Q: What is the target, and where does the binder sit?

A: It is an orphan protein from Alteromonadales, or possibly one domain of it. The binder, a nanobody, covers a site formed by helices near both ends of the target chain and by neighbouring loops. Every structure and binding outcome here is a prediction from a modelled interface, not a measurement.

Q: The target sequence is: MLSLFKTKPLVSKEEESWLIDAFIWACDNFDAQYFLEHTQVIEPTGQFFPDQVSSVEQMAQTVFKRVRDYAGLQVWPVQLVNPNQMMPQQIAPFQFVGSNRGSDAQIINPPSIPMSLSYNPNQINQPQDLVASLAGSLALMMVYQKGVMPPGGKEQIPAASDALACYLGFGVMMSNTVYQFKGGCGSCYNPYANRQAALTEPQTVFMHALICHFKPQVDGKKHLKSHLRSMYKQAQKQIKVLLNESANPYLLALEEKRHAQLS

The starting nanobody is: EVQLVESGGGLVQPGGSLTLSCAASGSTEGINIMAWYRQAPGKKRELVAGIGLNGGTVYADSVKGRFTISRDNAKNSVYLQMNSLRAEDTAVYYCAVFLWGEDSRPHWGQGTLVTVSS

This is the structural model for those sequences.
Amino acid sequence: MLSLFKTKPLVSKEEESWLIDAFIWACDNFDAQYFLEHTQVIEPTGQFFPDQVSSVEQMAQTVFKRVRDYAGLQVWPVQLVNPNQMMPQQIAPFQFVGSNRGSDAQIINPPSIPMSLSYNPNQINQPQDLVASLAGSLALMMVYQKGVMPPGGKEQIPAASDALACYLGFGVMMSNTVYQFKGGCGSCYNPYANRQAALTEPQTVFMHALICHFKPQVDGKKHLKSHLRSMYKQAQKQIKVLLNESANPYLLALEEKRHAQLS
Amino acid sequence: EVQLVESGGGLVQPGGSLTLSCAASGSTEGINIMAWYRQAPGKKRELVAGIGLNGGTVYADSVKGRFTISRDNAKNSVYLQMNSLRAEDTAVYYCAVFLWGEDSRPHWGQGTLVTVSS
């Protein structure tokens, strides 16, 4: 028997538990203070991407620099290379003195050659896919550089990288590029240009809404695709219940700062 | 089952220092977060500090700059260095641990009393 007056959770309790574990894992490993003070919710607007460029390569490099800097990875030894120049490589061991985020981060044992990422040239005309793919690639690099397994172990690295990209502020683009219904409309999904998501739309929207909860001056729904906006509202309700009952120290500390901002 | 044993509480003068310790034993596999909470008479239990498996820390605003949390993963132990103590720090201090998958519900210690009075 279904209750017409009960709000259904957007994600199951099991999914919620893993998404919260991933958020806490991100806070533990990627500087919760930087998240609180500096991480922005990035929007697909000229305010965040004001650059004018004349070539595919220049576009890719410019977007990469913006995404890297918004993620707080300015000092990370990473470069963008053209896809035909990409070589197999392992993440070189290097460590940070203190925080691994921000322009003041300090590296111990920097690699002699920067780590390389590439981009999909077919995404140049799909700007949200390009941004989300670069954010996801940087998140994946962060996971491997840190060298600790996400919740659920190595099989969860793709999902944790998507969650981490949301934590870095890219939840709008991550949510808009999941493409959950790939087969119903042949022109709606392009496997050569669209991002390959690891999280579902509900899971991604939940993570995005969680980040936006701690960024109360941001309307996190504004730039979401229309069908995701009701999911966002449902996520907000689920998140408020969760946070009201949580004893988790990261969540409590972040909620304390949120309340201070609203008063 | 996880068992938590707190130690280090006591009476101290304002401006003094105290170190709290907590050791986890039993089924310690899967401990993710270790934390300290406190409860003054007539008040709700409140966060003091937390520390993740990989060293990330959080502090309540009321103790930031005065208290330092640390952990020793090999000993499954968490510590709270309390400096510049004030009368309002008087409370029962509780050790807590969170297991993976149980990030909302900790396992609690029995508590240790800290009294700051002149």

How do they meet?

A: Numbering runs sequentially along each chain, without an antibody scheme. The binder's CDR2 hydrogen-bonds to target Asp28, Asn29 and Tyr250, while CDR3 reaches target Ser17, Asp21 and the loop around Ala247. CDR1 and framework side chains gather around target Pro249.

Q: Is binding preserved in the N54K+G56N design?

A: No, predicted binding is greatly reduced. In the starting CDR2, Asn54 hydrogen-bonds to target Asp28 and Asn29, and the Gly56 backbone to target Asp28 and Tyr250. The variant has no reliable pose, and neither swap can be blamed alone.

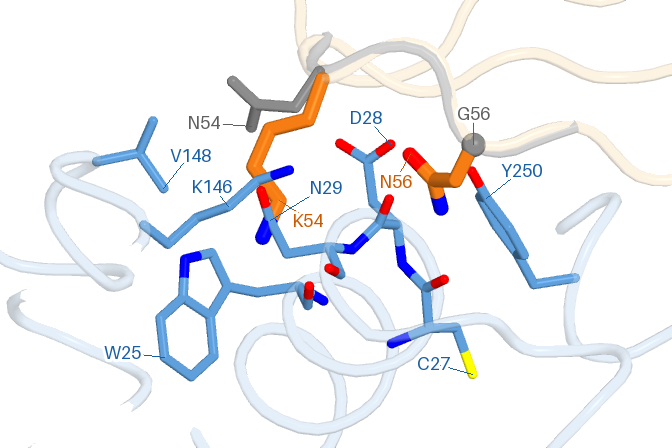
N54K+G56N laid onto the earlier pose, with old side chains gray, new ones orange and target residues blue, including Asp28, Asn29 and Tyr250. Dashes in these pictures mark polar contacts in a single prediction; the text goes by what most predictions agree on, which may be fewer bonds.

Q: After D103S, does binding go down?

A: No, it is predicted to go up. Asp103 in CDR3 sits close to another negative charge, target Asp21. Serine hydrogen-bonds to that aspartate and keeps the backbone bond to target Asn248. Trading repulsion for a hydrogen bond probably explains the gain, although binder Asp61 stops resting against target Glu256. This becomes the working design.

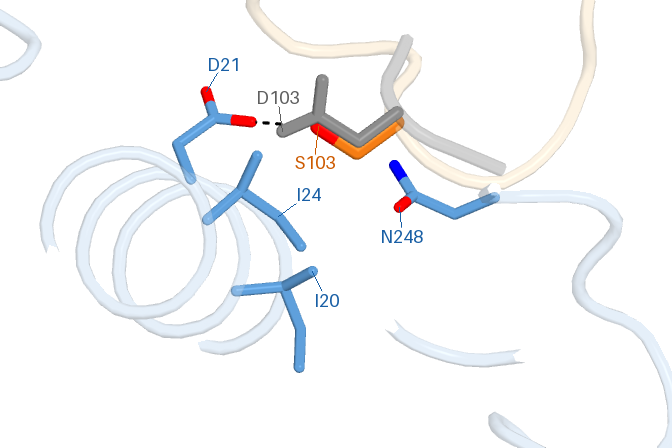
D103S with target Ile20, Asp21, Ile24 and Asn248.

Q: True or false: adding A35Y+W100K would cost some binding.

A: True, and the computed loss is large. Ala35 in CDR1 lies against target Pro249, and Trp100 in CDR3 against target Asp21 and Pro151. Tyrosine may crowd the proline, and lysine lacks tryptophan's broad ring, but without a trustworthy pose either explanation is conjecture.

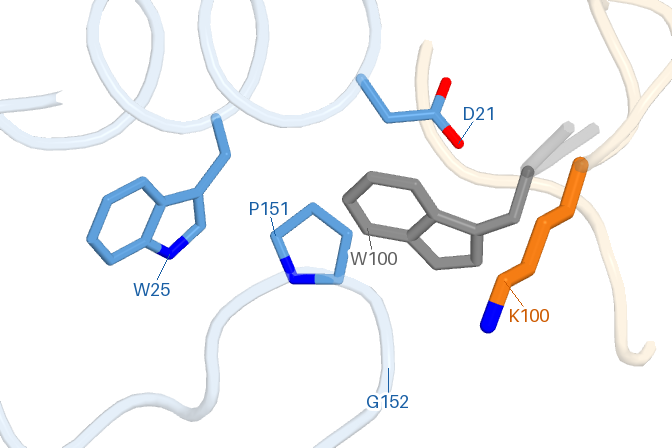
W100K laid onto the earlier pose, near target Asp21, Trp25 and Pro151.

Q: Is I33L+G52Y predicted to strengthen or weaken binding?

A: To weaken it greatly. Ile33 in CDR1 touches target Ile24, Pro249 and Tyr250, and Gly52 in CDR2 makes a backbone hydrogen bond to that same tyrosine. A ring may not fit where the glycine sits, though the variant cannot be placed with confidence and the leucine could contribute.

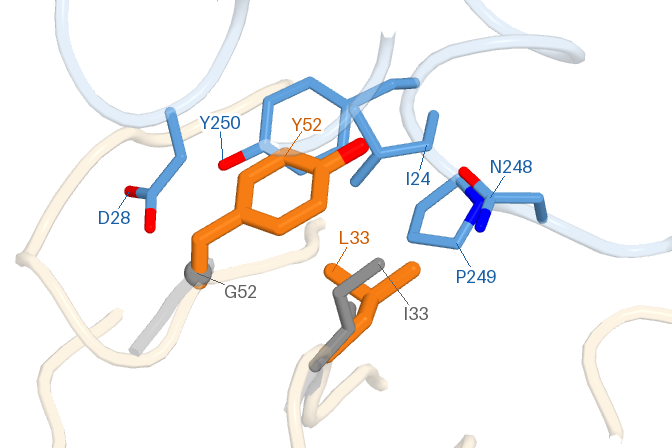
I33L+G52Y laid onto the earlier pose, near target Ile24, Asp28, Pro249 and Tyr250.

Q: Does S103L preserve binding?

A: No, modelled binding is reduced. Leucine at this CDR3 position lies against target Asp21 and Ile24 and keeps the backbone bond to Asn248, but gives up serine's hydrogen bond to Asp21. Next door, binder Ser104 loses its contact with target Ser246 and its backbone bond to Ala247. The added nonpolar contact apparently cannot repay those losses, so Ser103 stays.

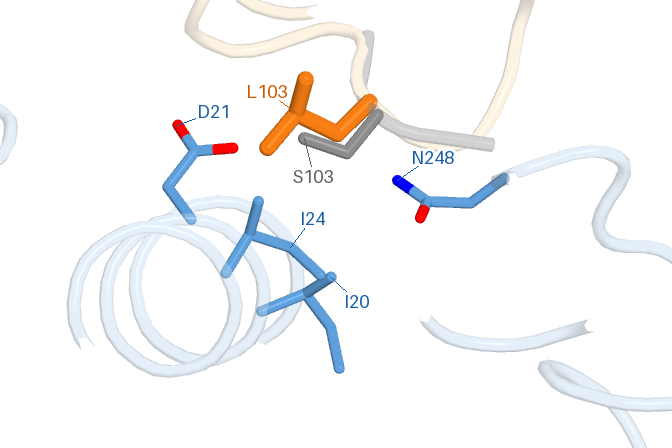
S103L with target Asp21, Ile24 and Asn248.

Q: Does binding drop after G52V+F98V?

A: Yes, it is predicted to drop steeply, with no dependable pose. In the working design, Gly52 bonds to target Tyr250, and Phe98 in CDR3 covers target Ala247, Asn248 and Pro249. One valine adds bulk and the other removes it, and this pair cannot show which matters.

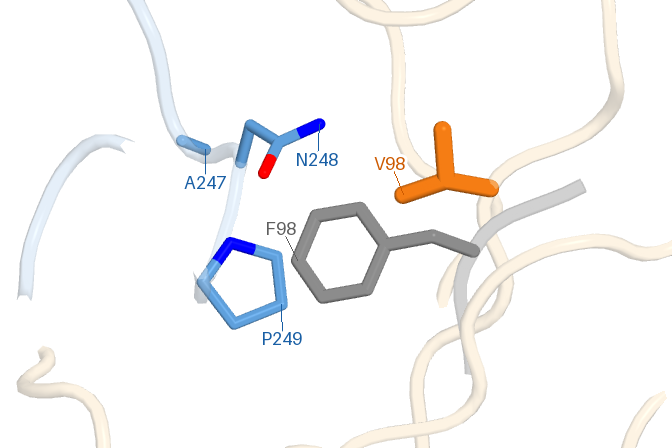
F98V with target Ala247, Asn248 and Pro249.

Q: True or false: G52V alone would cost binding.

A: True, the expected loss is severe even with binder Phe98 intact. No convincing pose emerges. Glycine's lack of a side chain may be what lets the CDR2 backbone approach target Tyr250. The effect of F98V itself remains unknown.

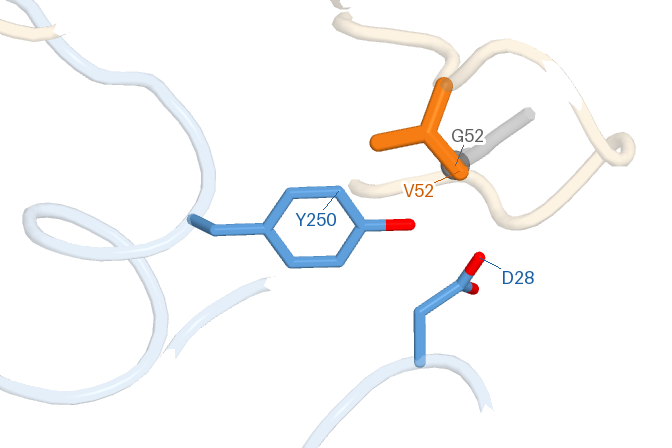
G52V with target Asp28 and Tyr250.

Q: Would V58Y+S103T strengthen or weaken binding?

A: It is predicted to weaken it sharply. Val58 in CDR2 nestles against target Pro249, Tyr250 and Ala253, where tyrosine could be too large. At binder position 103, threonine retains a hydroxyl but adds a methyl group near target Asp21. The new contacts are too uncertain to separate the two effects.

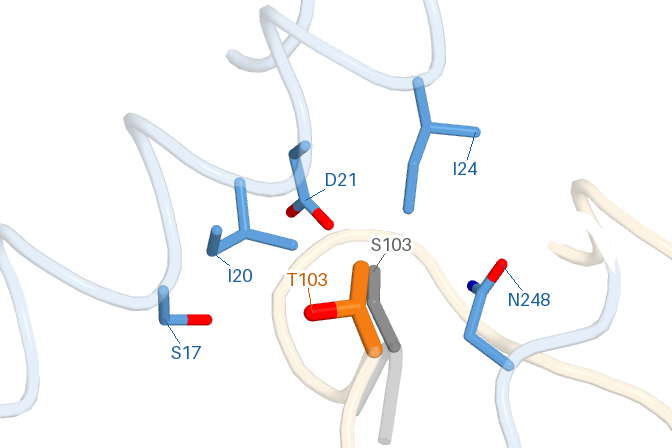
S103T with target Ser17, Asp21 and Asn248.

Q: Is binding preserved with G56T+G101M?

A: No, computed binding falls a long way. Both binder glycines hydrogen-bond through their backbones: Gly56 in CDR2 to target Asp28 and Tyr250, and Gly101 in CDR3 to target Ser17 and Asp21. A side chain might distort either loop, but there is no credible pose to check.

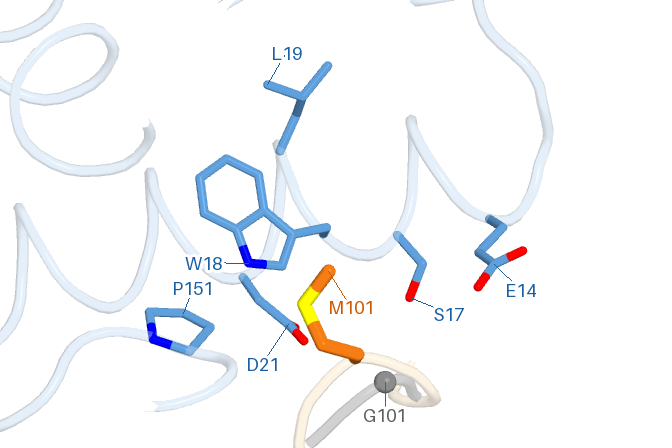
G101M laid onto the earlier pose, near target Ser17, Trp18 and Asp21.

Q: After G52L, does binding go down?

A: Yes, far down in the prediction, and the binder's placement is again unresolved. Leucine branches farther from the backbone than valine, yet also fares badly. That suggests bulk itself is the trouble where CDR2 meets target Tyr250.

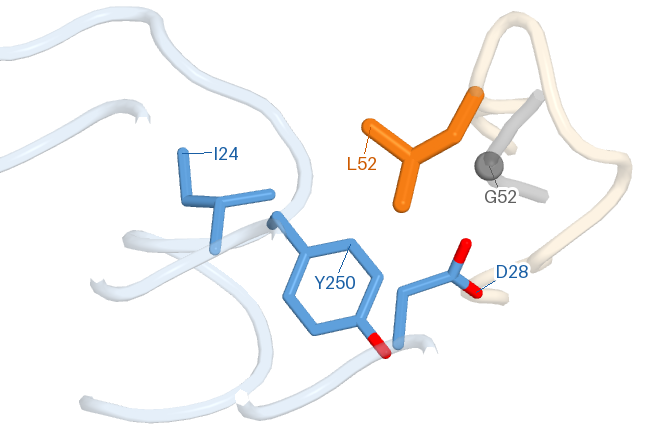
G52L with target Ile24, Asp28 and Tyr250.

Q: True or false: I33T+S104T would cost binding.

A: False; it gains predicted binding. In CDR1, Thr33 still touches target Pro249 but gives up Ile24 and Tyr250. In CDR3, Thr104 keeps serine's contact with target Ser246 and backbone bond to Ala247, and also reaches Leu242, plausibly through its extra methyl group. Binder Trp100 picks up target Trp25 as well. Neither swap can take sole credit, and both join D103S in the working design.

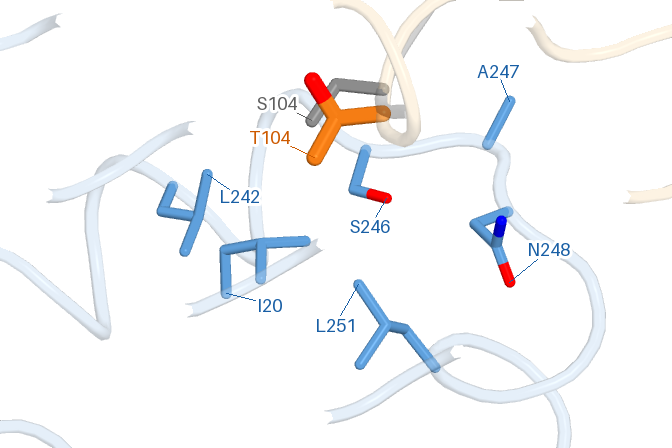
S104T with target Leu242, Ser246 and Ala247.

Q: Is N54Y expected to strengthen or weaken binding?

A: Neither; predicted binding stays about the same. This CDR2 position loses its side-chain hydrogen bonds to target Asp28 and Asn29 but keeps its backbone bond to Asp28. The tyrosine lies against both residues and target Val148, which may compensate. The working design keeps Asn54.

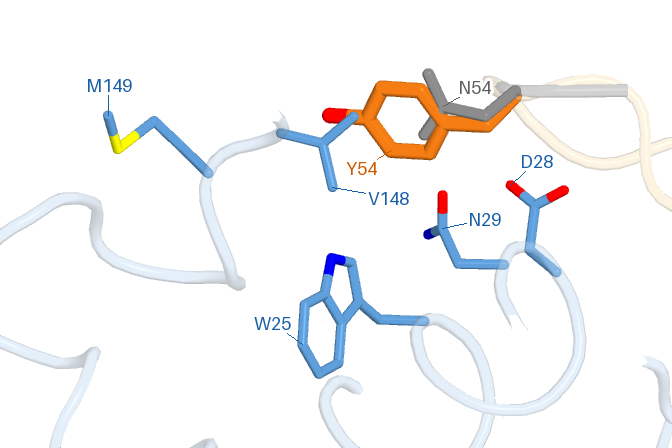
N54Y with target Asp28, Asn29 and Val148.

Q: Is binding preserved in the G55R design?

A: Yes, it is predicted to be essentially preserved. Arginine in CDR2 makes the same backbone hydrogen bond to target Asp28 as glycine, with no salt bridge despite the opposite charges. Elsewhere, binder Ala35 loses touch with target Pro249. The swap is not carried forward.

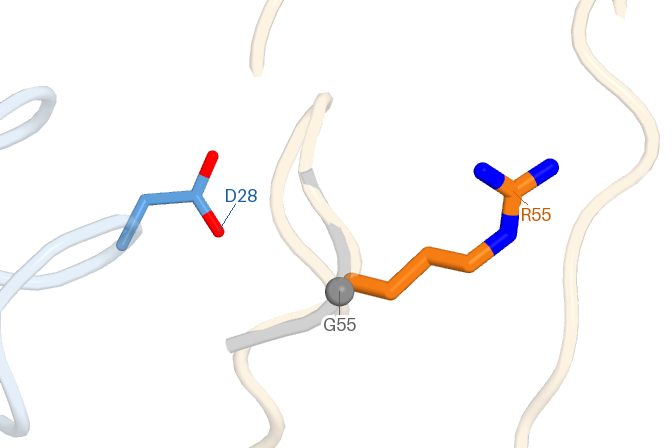
G55R with target Asp28.

Q: Does binding fall after G52L+V58F?

A: Yes, modelled binding falls heavily. In CDR2, Leu52 presses against target Asp28 and Tyr250 but lacks glycine's backbone bond to Tyr250, and binder Leu53 loses its backbone bond to Asp28. Binder Phe58 keeps valine's contacts with target Tyr250 and Ala253 but not Pro249. Framework Tyr37 and Leu47 both let go of target Leu252.

New contacts, from binder Asn54 to target Asp28 and binder Trp100 to target Ile24, seem not to compensate. This fits the idea that bulk at position 52 displaces CDR2, though the share due to V58F is unknown.

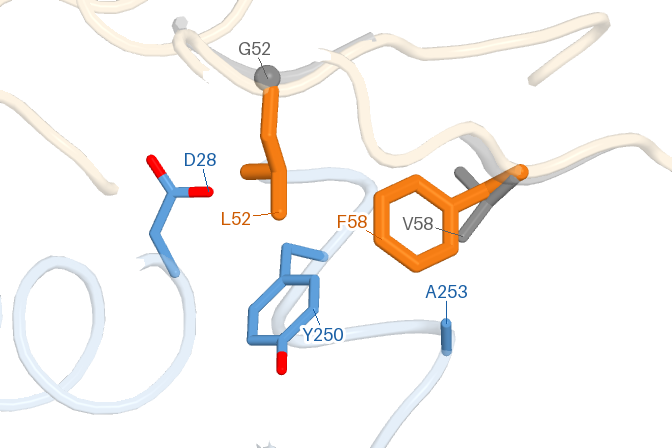
G52L+V58F, with the old binder laid onto the new pose, near target Asp28, Tyr250 and Ala253.

Q: Which design ranks highest overall?

A: I33T+D103S+S104T, which has a confidently modelled interface and far better predicted binding than the start. Its sequence is: EVQLVESGGGLVQPGGSLTLSCAASGSTEGINTMAWYRQAPGKKRELVAGIGLNGGTVYADSVKGRFTISRDNAKNSVYLQMNSLRAEDTAVYYCAVFLWGESTRPHWGQGTLVTVSS

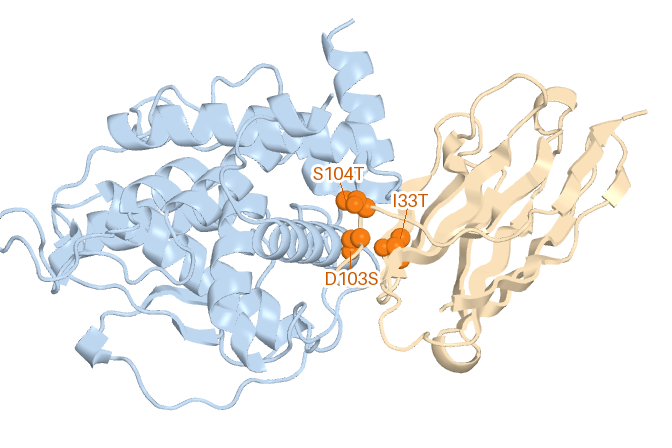
The whole final complex, with the target pale blue, the binder pale orange and the I33T+D103S+S104T side chains as orange spheres.

Q: What does this target want from a binder?

A: The predictions favor a CDR2 whose backbone, from positions 52 to 56, hydrogen-bonds to target Asp28 and Tyr250. Binder position 52 does best as glycine, whereas 54 tolerates tyrosine and 55 arginine, without gain.

In CDR3, they favor a small, neutral hydrogen-bond donor at 103, facing target Asp21: serine outranks both aspartate and leucine. Threonines at binder positions 33 and 104 are favored as a pair. Binder Ala35, Leu47, Val58 and Phe98 supply nonpolar contact around target Pro249, and binder Trp100 spans target Asp21, Trp25 and Pro151, though none is varied alone.

The predictions argue against a negative charge beside target Asp21 and against bulk at binder position 52. Enlarging binder positions 35, 56, 58 or 101 also looks risky, but that caution rests only on paired swaps.